# Nanobody mutations at a helical site on a DUF5069 protein

A tryptophan, the second of an adjacent pair, marked the helical site studied on this bacterial DUF5069 domain-containing protein. Hydrophobic side chains and several arginines made up much of the remaining surface. All structures and binding effects here were computed rather than measured, and may be mistaken.

Target sequence: MDLRTSRPRSPYATVGGIRFLPRTIDKMRAHLSGTAGDYVAHTGASRTIFRLFGISSGTFEEIVKANQTDEEILVALMGVKKLTPAEIDRFSNGLFMRVACWWLRNDCDPS

Starting nanobody sequence: QVQLQESGGGLVMTGGSLRLSCAVSGRTSSTGFYAWFRQAPGKEREFVSGMFPFDDTTYSADSVKDRFTISRDKTKNTVYLQMNSLKPEDTAVYYCAAMGPSGYDTDSLEGLFQYWGQGTQVTVSS

Structure prediction before any mutation:
């Protein structure tokens, strides 16, 4: 993915009910390809995903590098820390995520 | 750039009411979310209440949601916090805050806010 010429997925998008995760994966994929542009994959709002799973940004990078699909990445993440439906709901529908998603709502792939 | 100036703080008895005002000036077309935060002595600054400028949606911390109401007067470019049924634990410096173009790349709610006022003291006595 080349984020110098396109935008990541919507902050509202989910994988396994986890909001922001598709966007966080897009940014990391672009980073691994040297095409992240102005997007930052290891810091900023992406840290909320790393904190949710109790991992470093480097561990997340290795998981993304080793897996082809969003679903495979989620399986690997759940292998590090299994999240309950309640934990996912508190993360995806909490105040921080609602405000962040609203602010980023137009900084995403228009499709 | 946006400038925020709080007013309306003061001393009030338990059970009383205050209305805080936040005058907003500068380039407001780029601000999206307005909020009130507060900081009590020896505590971290905490979110109190916030609102989106484009609809009636508001958010309040659980500790204040039945007592405090955020509102906005677009013609005066002013954000308000109506505080009712005040308690001693509401004693704090209250800050008005606004989001800016670059505040969203952060992992904390407070970090989403680029513009801050100097604060206004609210003291609730028993």
């Amino acid at each position: 993915m080349d984020l110098r010429t396109s935008r990541p997925r919507s902050p509202y998008a989910t994988v396994g009910g986890i909001r922001f995760l598709p966007r966080t994966i897009d940014k990391m994929r672009a980073h691994l390809s040297g095409t992240a542009g102005d997007y930052v994959a290891h810091t900023g709002a992406s840290r909320t995903i790393f904190r949710l799973f109790g991992i470093s940004s480097g561990t997340f990078e290795e998981i993304v590098k080793a897996n082809q699909t969003d679903e495979e990445i989620l399986v690997a993440l759940m292998g590090v820390k299994k999240l309950t439906p309640a934990e996912i709901d508190r993360f995806s529908n909490g105040l921080f995520m609602r405000v962040a998603c609203w602010w980023l709502r137009n900084d995403c792939d228009p499709s | 750039q946006v400038q925020l100036q709080e007013s309306g703080g003061g001393l009030v008895m338990t059970g009383g009411s205050l209305r805080l005002s936040c005058a907003v000036s500068g380039r407001t077309s780029s601000t999206g979310f307005y909020a009130w935060f507060r900081q009590a002595p020896g505590k971290e600054r905490e979110f109190v209440s916030g609102m989106f400028p484009f609809d009636d949606t508001t958010y309040s911390a659980d500790s204040v949601k039945d007592r405090f109401t955020i509102s906005r007067d677009k013609t005066k470019n002013t954000v308000y916090l109506q505080m009712n049924s005040l308690k001693p634990e509401d004693t704090a410096v209250y800050y008005c805050a606004a989001m800016g173009p670059s505040g969203y790349d952060t992992d904390s709610l407070e970090g989403l806010f680029q513009y801050w006022g100097q604060g206004t003291q609210v003291t609730v006595s028993s």

Residues are numbered sequentially along each chain, not by an antibody scheme. At the start, the binder's CDR3 loop lay against that tryptophan, W103, and extended to target G44, A45, R47 and R51. CDR1, CDR2 and a framework residue together met target L95, R98, V99 and W102. Each trial modified the current lead, the best design up to that point, and was compared with it.

## Trial 1: T31I and Y104R

The predicted effect of T31I with Y104R was positive, and both were kept. In CDR1, I31 grazed target W102, where threonine had made no steady contact. In CDR3, R104 gave up most of the tyrosine's packing against target W103, while the backbone of binder P101 gained a hydrogen bond to that tryptophan. Neither mutation could be credited alone.

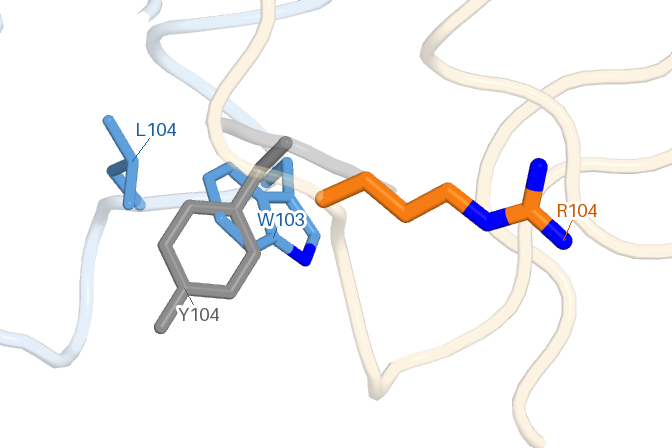
Y104R is shown beside target W103 and L104, with the old side chain gray, the new one orange and target residues blue. Only one of the repeated predictions is pictured each time, with dashes for its possible hydrogen bonds; a bond that most other predictions lack is treated as absent in the text.

## Trial 2: G32E and P101L

With G32E and P101L, the design was expected to be a weaker binder and was set aside. E32 in CDR1 gained a hydrogen bond to target W102 and a salt bridge to target R105, and L101 in CDR3 kept the backbone bond to target W103. However, binder F33 and M99 lost their packing against target L95 and W102, respectively, which may have outweighed the new polar contacts.

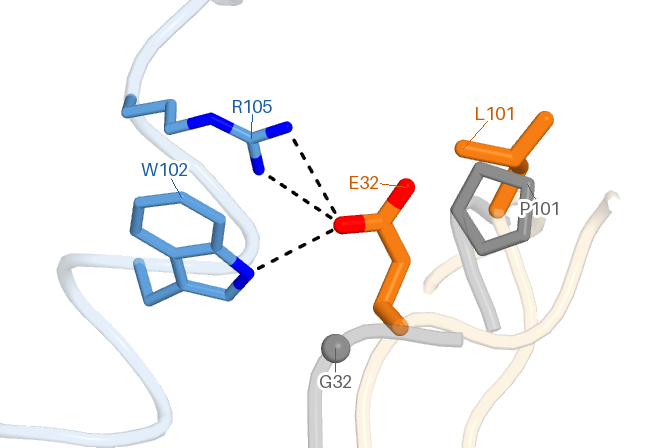
G32E and P101L are shown with target W102 and R105.

## Trial 3: L112F

L112F in CDR3 had a positive predicted effect and joined the current lead. Leucine had rested against target F96 and V99, and phenylalanine also met A100 and W103, suggesting that a flat ring filled this hydrophobic patch better. Elsewhere, binder D55 and D107 gained salt bridges to target R98 and R47, respectively, while binder Y59 and L109 lost some packing.

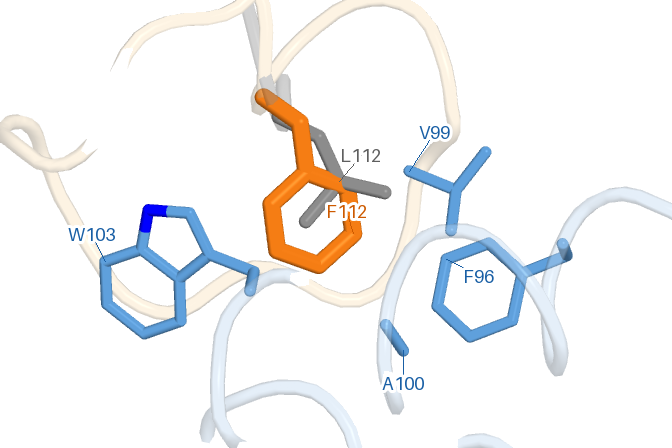
L112F is shown against target F96, V99, A100 and W103.

## Trial 4: F54D and T57S

Together, F54D and T57S in CDR2 were expected to give a stronger binder, and both were carried forward. Position 54 traded packing against target W102 for a glancing contact with target R98. S57 hydrogen-bonded to that arginine, which threonine had only brushed, and binder F52 and Y59 gained packing. A more acidic, polar loop plausibly suited the arginine, though the mutations were not separated.

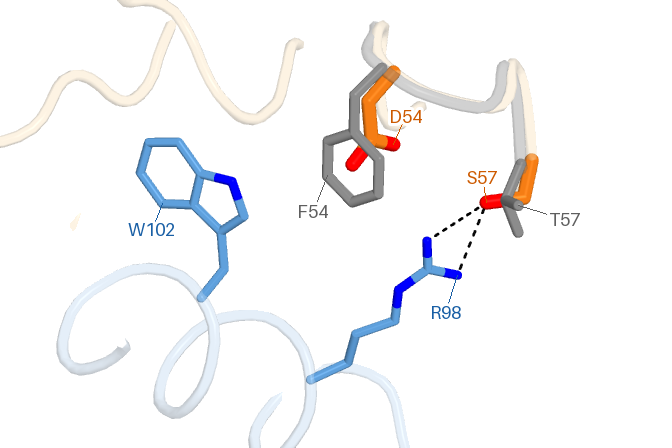
F54D and T57S appear with target R98 and W102.

## Trial 5: L109I

For L109I in CDR3, the predicted effect was negative, so leucine stayed. Isoleucine kept the contacts with target L95 and V99 and added F96, while binder D105 gained contacts with target K27 and W103. These additions did not explain the decline.

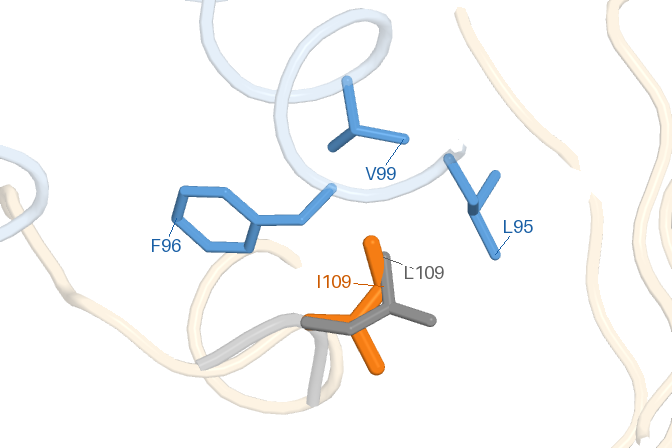
L109I is drawn beside target L95, F96 and V99.

## Trial 6: M99P and R104K

M99P with R104K left predicted binding about the same, and neither was adopted. In CDR3, methionine had covered target V99, W102 and W103, whereas proline met only W102. Lysine, like arginine, merely skimmed target W103. Backbone bonding to that tryptophan moved from binder P101 and S102 to G100, and new packing by binder D105 and L109 may have offset the losses.

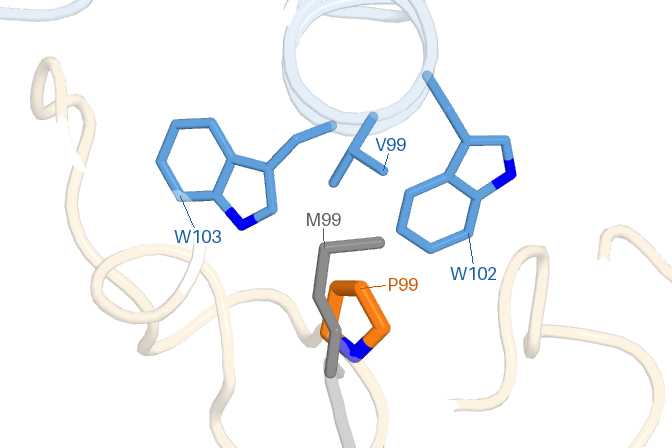
M99P is shown with target V99, W102 and W103.

## Trial 7: S102R and D107P

The predicted effect of S102R with D107P, both in CDR3, was strongly negative, and they were dropped. Proline still lay against target R47 and also met G44, but could not replace the aspartate's salt bridge to target R51. Binder positions 101 and 102 also lost their backbone bonds to target W103. Either loss, or proline's constraint on the loop, could have contributed.

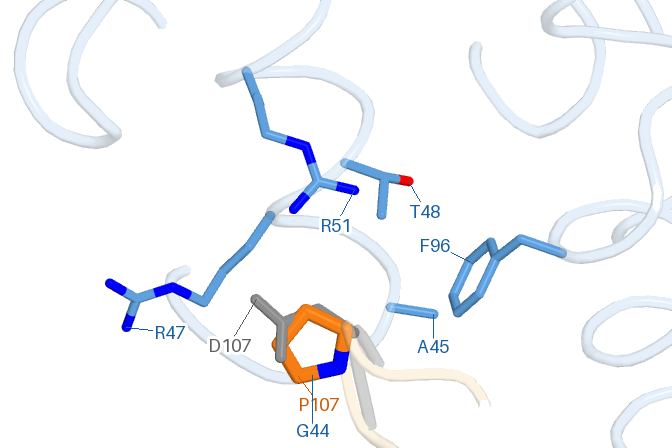
D107P is shown among target G44, A45, R47, T48, R51 and F96.

## Trial 8: F113M

F113M was expected to make a stronger binder and entered the current lead. Neither side chain at this CDR3 position made steady contact with the target, so the benefit was probably indirect. Binder L109 regained packing against target F96, and binder G100 replaced P101 and S102 in backbone bonding to target W103, consistent with the loop settling differently. Binder Y59 lost its packing against target R98.

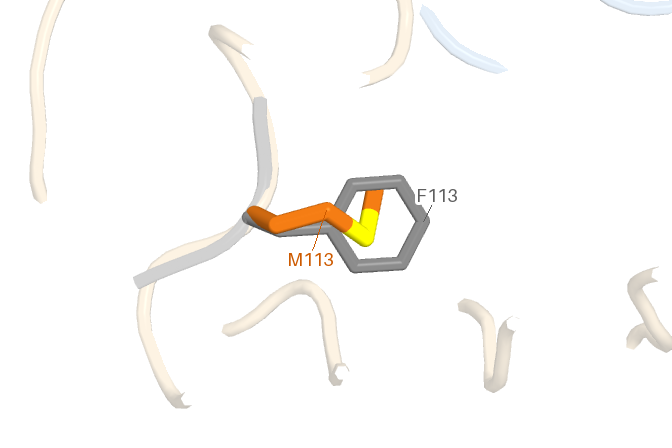
F113M is shown with no target residue near enough to draw.

## Trial 9: I31T and F112L

Restoring the starting residues through I31T and F112L had a negative predicted effect, and the current lead stood. Threonine grazed target W102 as isoleucine had, and leucine reached the same target residues as phenylalanine. Around them, binder G100 lost its bond to target W103, binder L109 left target F96, and binder D105 exchanged target L104 for K27 and W103. This trial could not apportion the decline between the mutations.

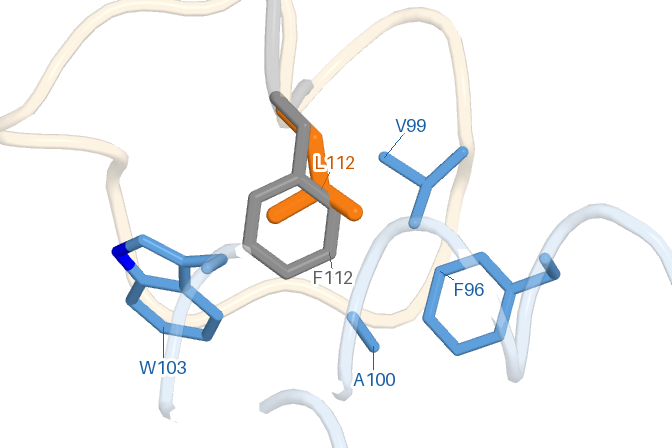
F112L appears with target F96, V99, A100 and W103.

## Trial 10: S108V

The S108V variant was expected to be a weaker binder and was not kept. Both side chains at this CDR3 position only brushed target F96, so the added hydrophobicity bought no packing there. Binder L109 and D105 lost contact with target F96 and L104, respectively. Although other contacts formed, the branched valine may have shifted the loop unfavorably.

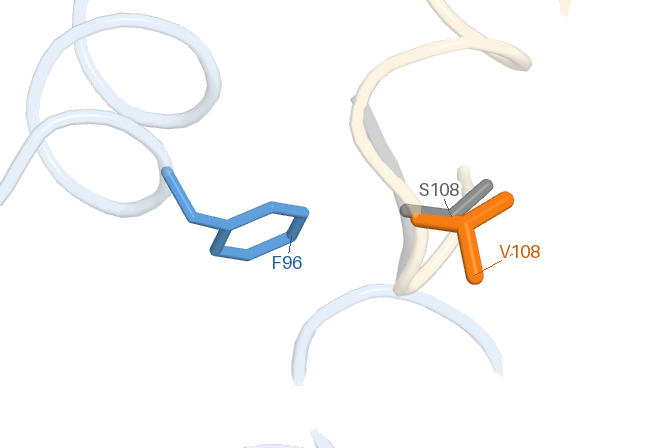
S108V is drawn next to target F96.

## Trial 11: F112L

On its own, F112L had a negative predicted effect, and phenylalanine remained. Leucine still met target F96, V99, A100 and W103, so reach alone did not distinguish the two. Binder G100, D105 and L109 again lost their respective contacts with target W103, L104 and F96, suggesting that the ring helped seat the surrounding loop.

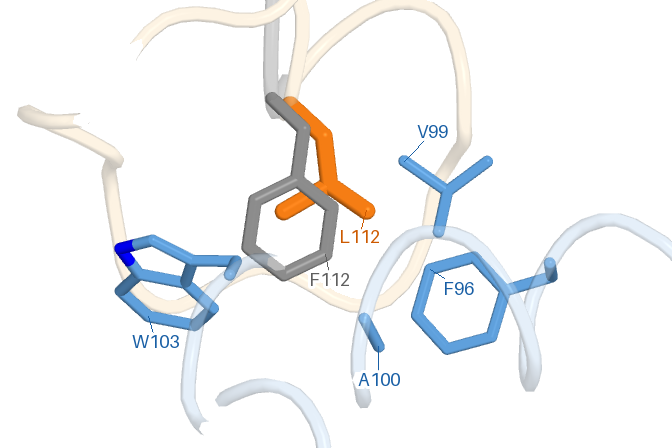
F112L is shown beside target F96, V99, A100 and W103.

## Trial 12: F112W

Enlarging the ring through F112W was expected to yield a weaker binder, leaving the current lead unchanged. Tryptophan contacted the same target residues as phenylalanine, while binder D105 lost target L104 and gained a salt bridge to target K27. The contacts offered no clear cause, though the larger ring may have fitted the patch less well.

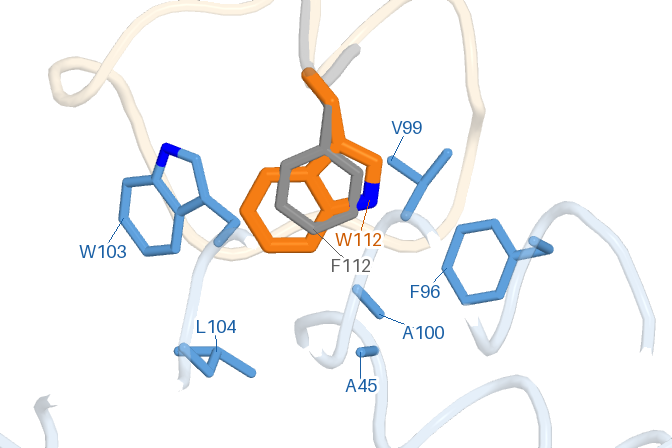
F112W is shown among target A45, F96, V99, A100, W103 and L104.

## Trial 13: S57A

The predicted effect of S57A in CDR2 was roughly neutral, and serine was retained. Removing the hydroxyl reduced a hydrogen bond with target R98 to a passing contact. That bond therefore seemed to contribute little, perhaps because nearby binder aspartates already engaged the arginine.

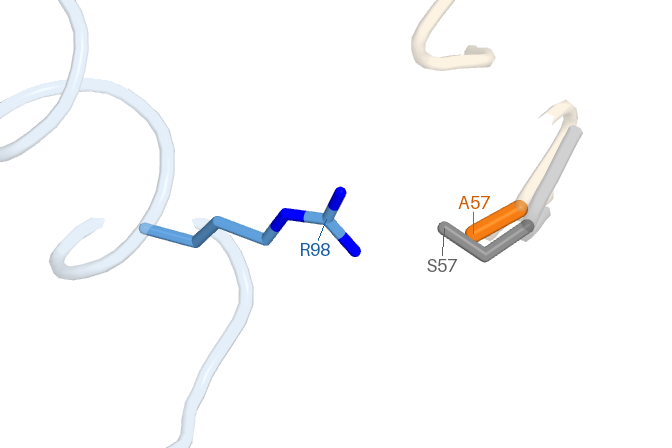
S57A appears beside target R98.

## Trial 14: R104G and D107G

With R104G and D107G, the design was expected to be a much weaker binder and was discarded. Position 104 stayed in marginal contact with target W103. Position 107 lost its packing against target R47 and its salt bridges to R47 and R51, making only a backbone hydrogen bond to R51. Lost charge pairing was a likely cause, but two glycines could also have loosened CDR3.

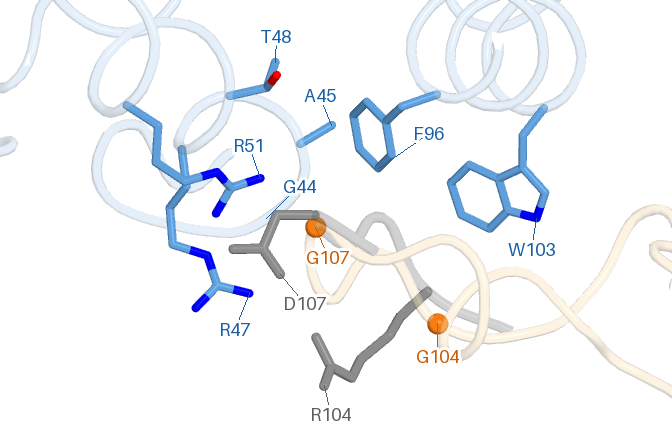
D107G and R104G are shown with target residues including R47, R51 and W103.

## Trial 15: D107H

D107H produced a negative predicted effect, so aspartate stayed. Histidine lay against target R47 and hydrogen-bonded to it, but the salt bridges to target R47 and R51 disappeared. With no contact changes elsewhere, this suggested that the arginines favored a negative charge over a largely neutral polar ring.

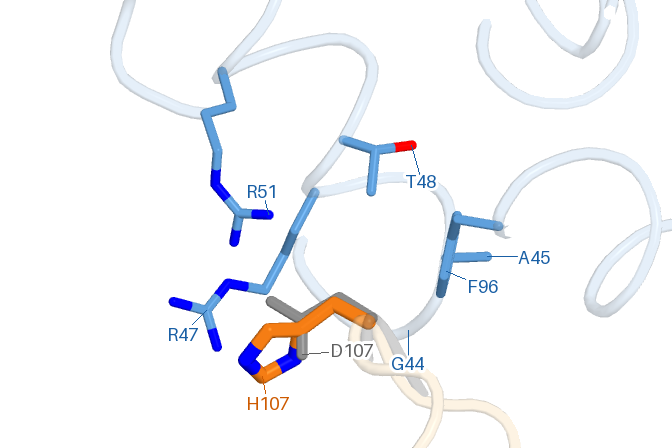
D107H is drawn among target G44, A45, R47, T48, R51 and F96.

## Trial 16: G100T and F112W

Combining G100T with F112W was expected to give a weaker binder, and neither was kept. Both CDR3 positions preserved their contacts, and binder P101 and S102 gained backbone bonds to target W103. Binder D105 again lost target L104. F112W had been unfavorable alone, so the threonine's own effect remained unclear.

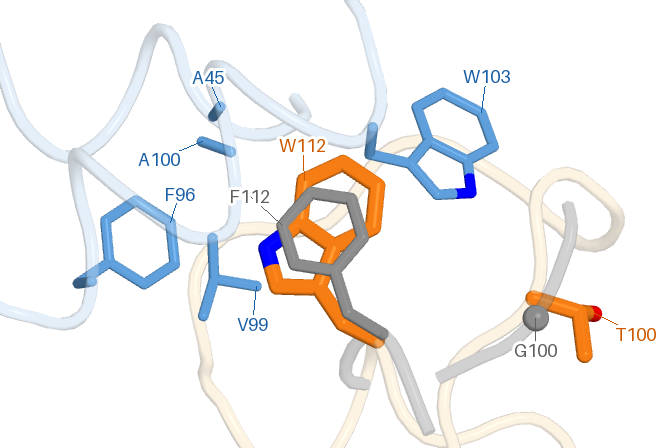
F112W and G100T appear with target A45, F96, V99, A100 and W103.

## Trial 17: I31M

After I31M, predicted binding was essentially unchanged, and isoleucine stayed. Both side chains only grazed target W102, consistent with a peripheral CDR1 position. The backbone bond to target W103 passed from binder G100 to S102 without apparent cost.

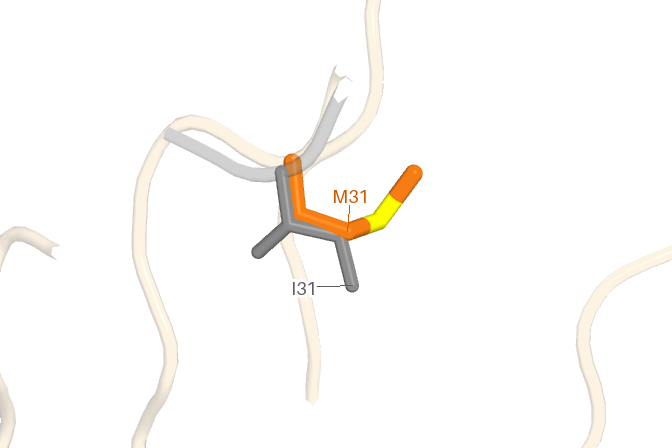
I31M is shown without target residues, none being close enough to draw.

## Trial 18: G32N and D105M

For G32N with D105M, the predicted effect was strongly negative, and both were rejected. N32 in CDR1 made closer contact with target W102, and M105 in CDR3 lay against target G44, A45, W103 and L104. However, the hydrogen bonds from binder D105 and T106 to the backbone of target A45 vanished, as did binder G100's bond to target W103. Added packing apparently could not replace this polar anchoring, although neither mutation was tested alone.

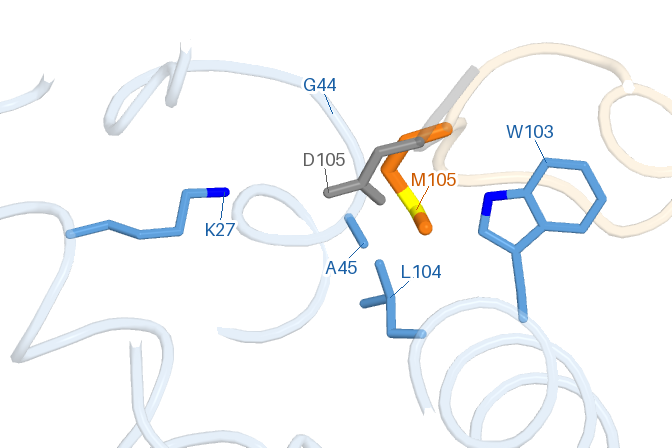
D105M is shown with target K27, G44, A45, W103 and L104.

## The design with T31I, F54D, T57S, Y104R, L112F and F113M

The best design emerged from trial 8. It was expected to be a much stronger binder than the starting nanobody, and its interface was modelled with confidence.

Final sequence: QVQLQESGGGLVMTGGSLRLSCAVSGRTSSIGFYAWFRQAPGKEREFVSGMFPDDDSTYSADSVKDRFTISRDKTKNTVYLQMNSLKPEDTAVYYCAAMGPSGRDTDSLEGFMQYWGQGTQVTVSS

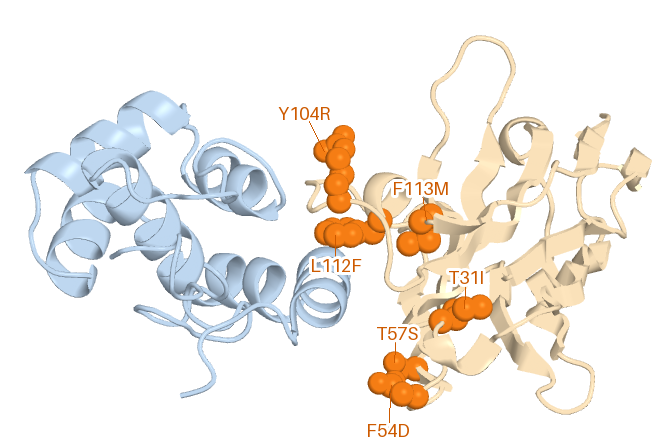
The final complex shows the target in pale blue, the binder in pale orange and the side chains changed from the start as orange spheres.

## What the predictions favored

The predictions favored a hydrophobic center with polar contacts on either side. Binder F33, F47, F52, Y59, M99, L109 and F112 covered the target helix from L95 to W103. Phenylalanine suited position 112 better than leucine or tryptophan, leucine was preferred to isoleucine at 109, and methionine to phenylalanine at 113, just outside the interface.

On one side, the models favored an acidic residue at binder 107 facing target R47 and R51, with binder D105 and T106 hydrogen-bonded to the backbone of target A45. On the other, binder D54 and D55 paired with target R98, while position 57 accepted serine or alanine. Target W103 bonded to the CDR3 backbone, though its exact partner varied.

The predictions argued against removing the charge at binder 107 or placing valine at 108 and, less certainly, against replacing binder D105 with a hydrophobic residue. Extra contacts alone were a poor guide, since several variants gained them and were still expected to be weaker binders.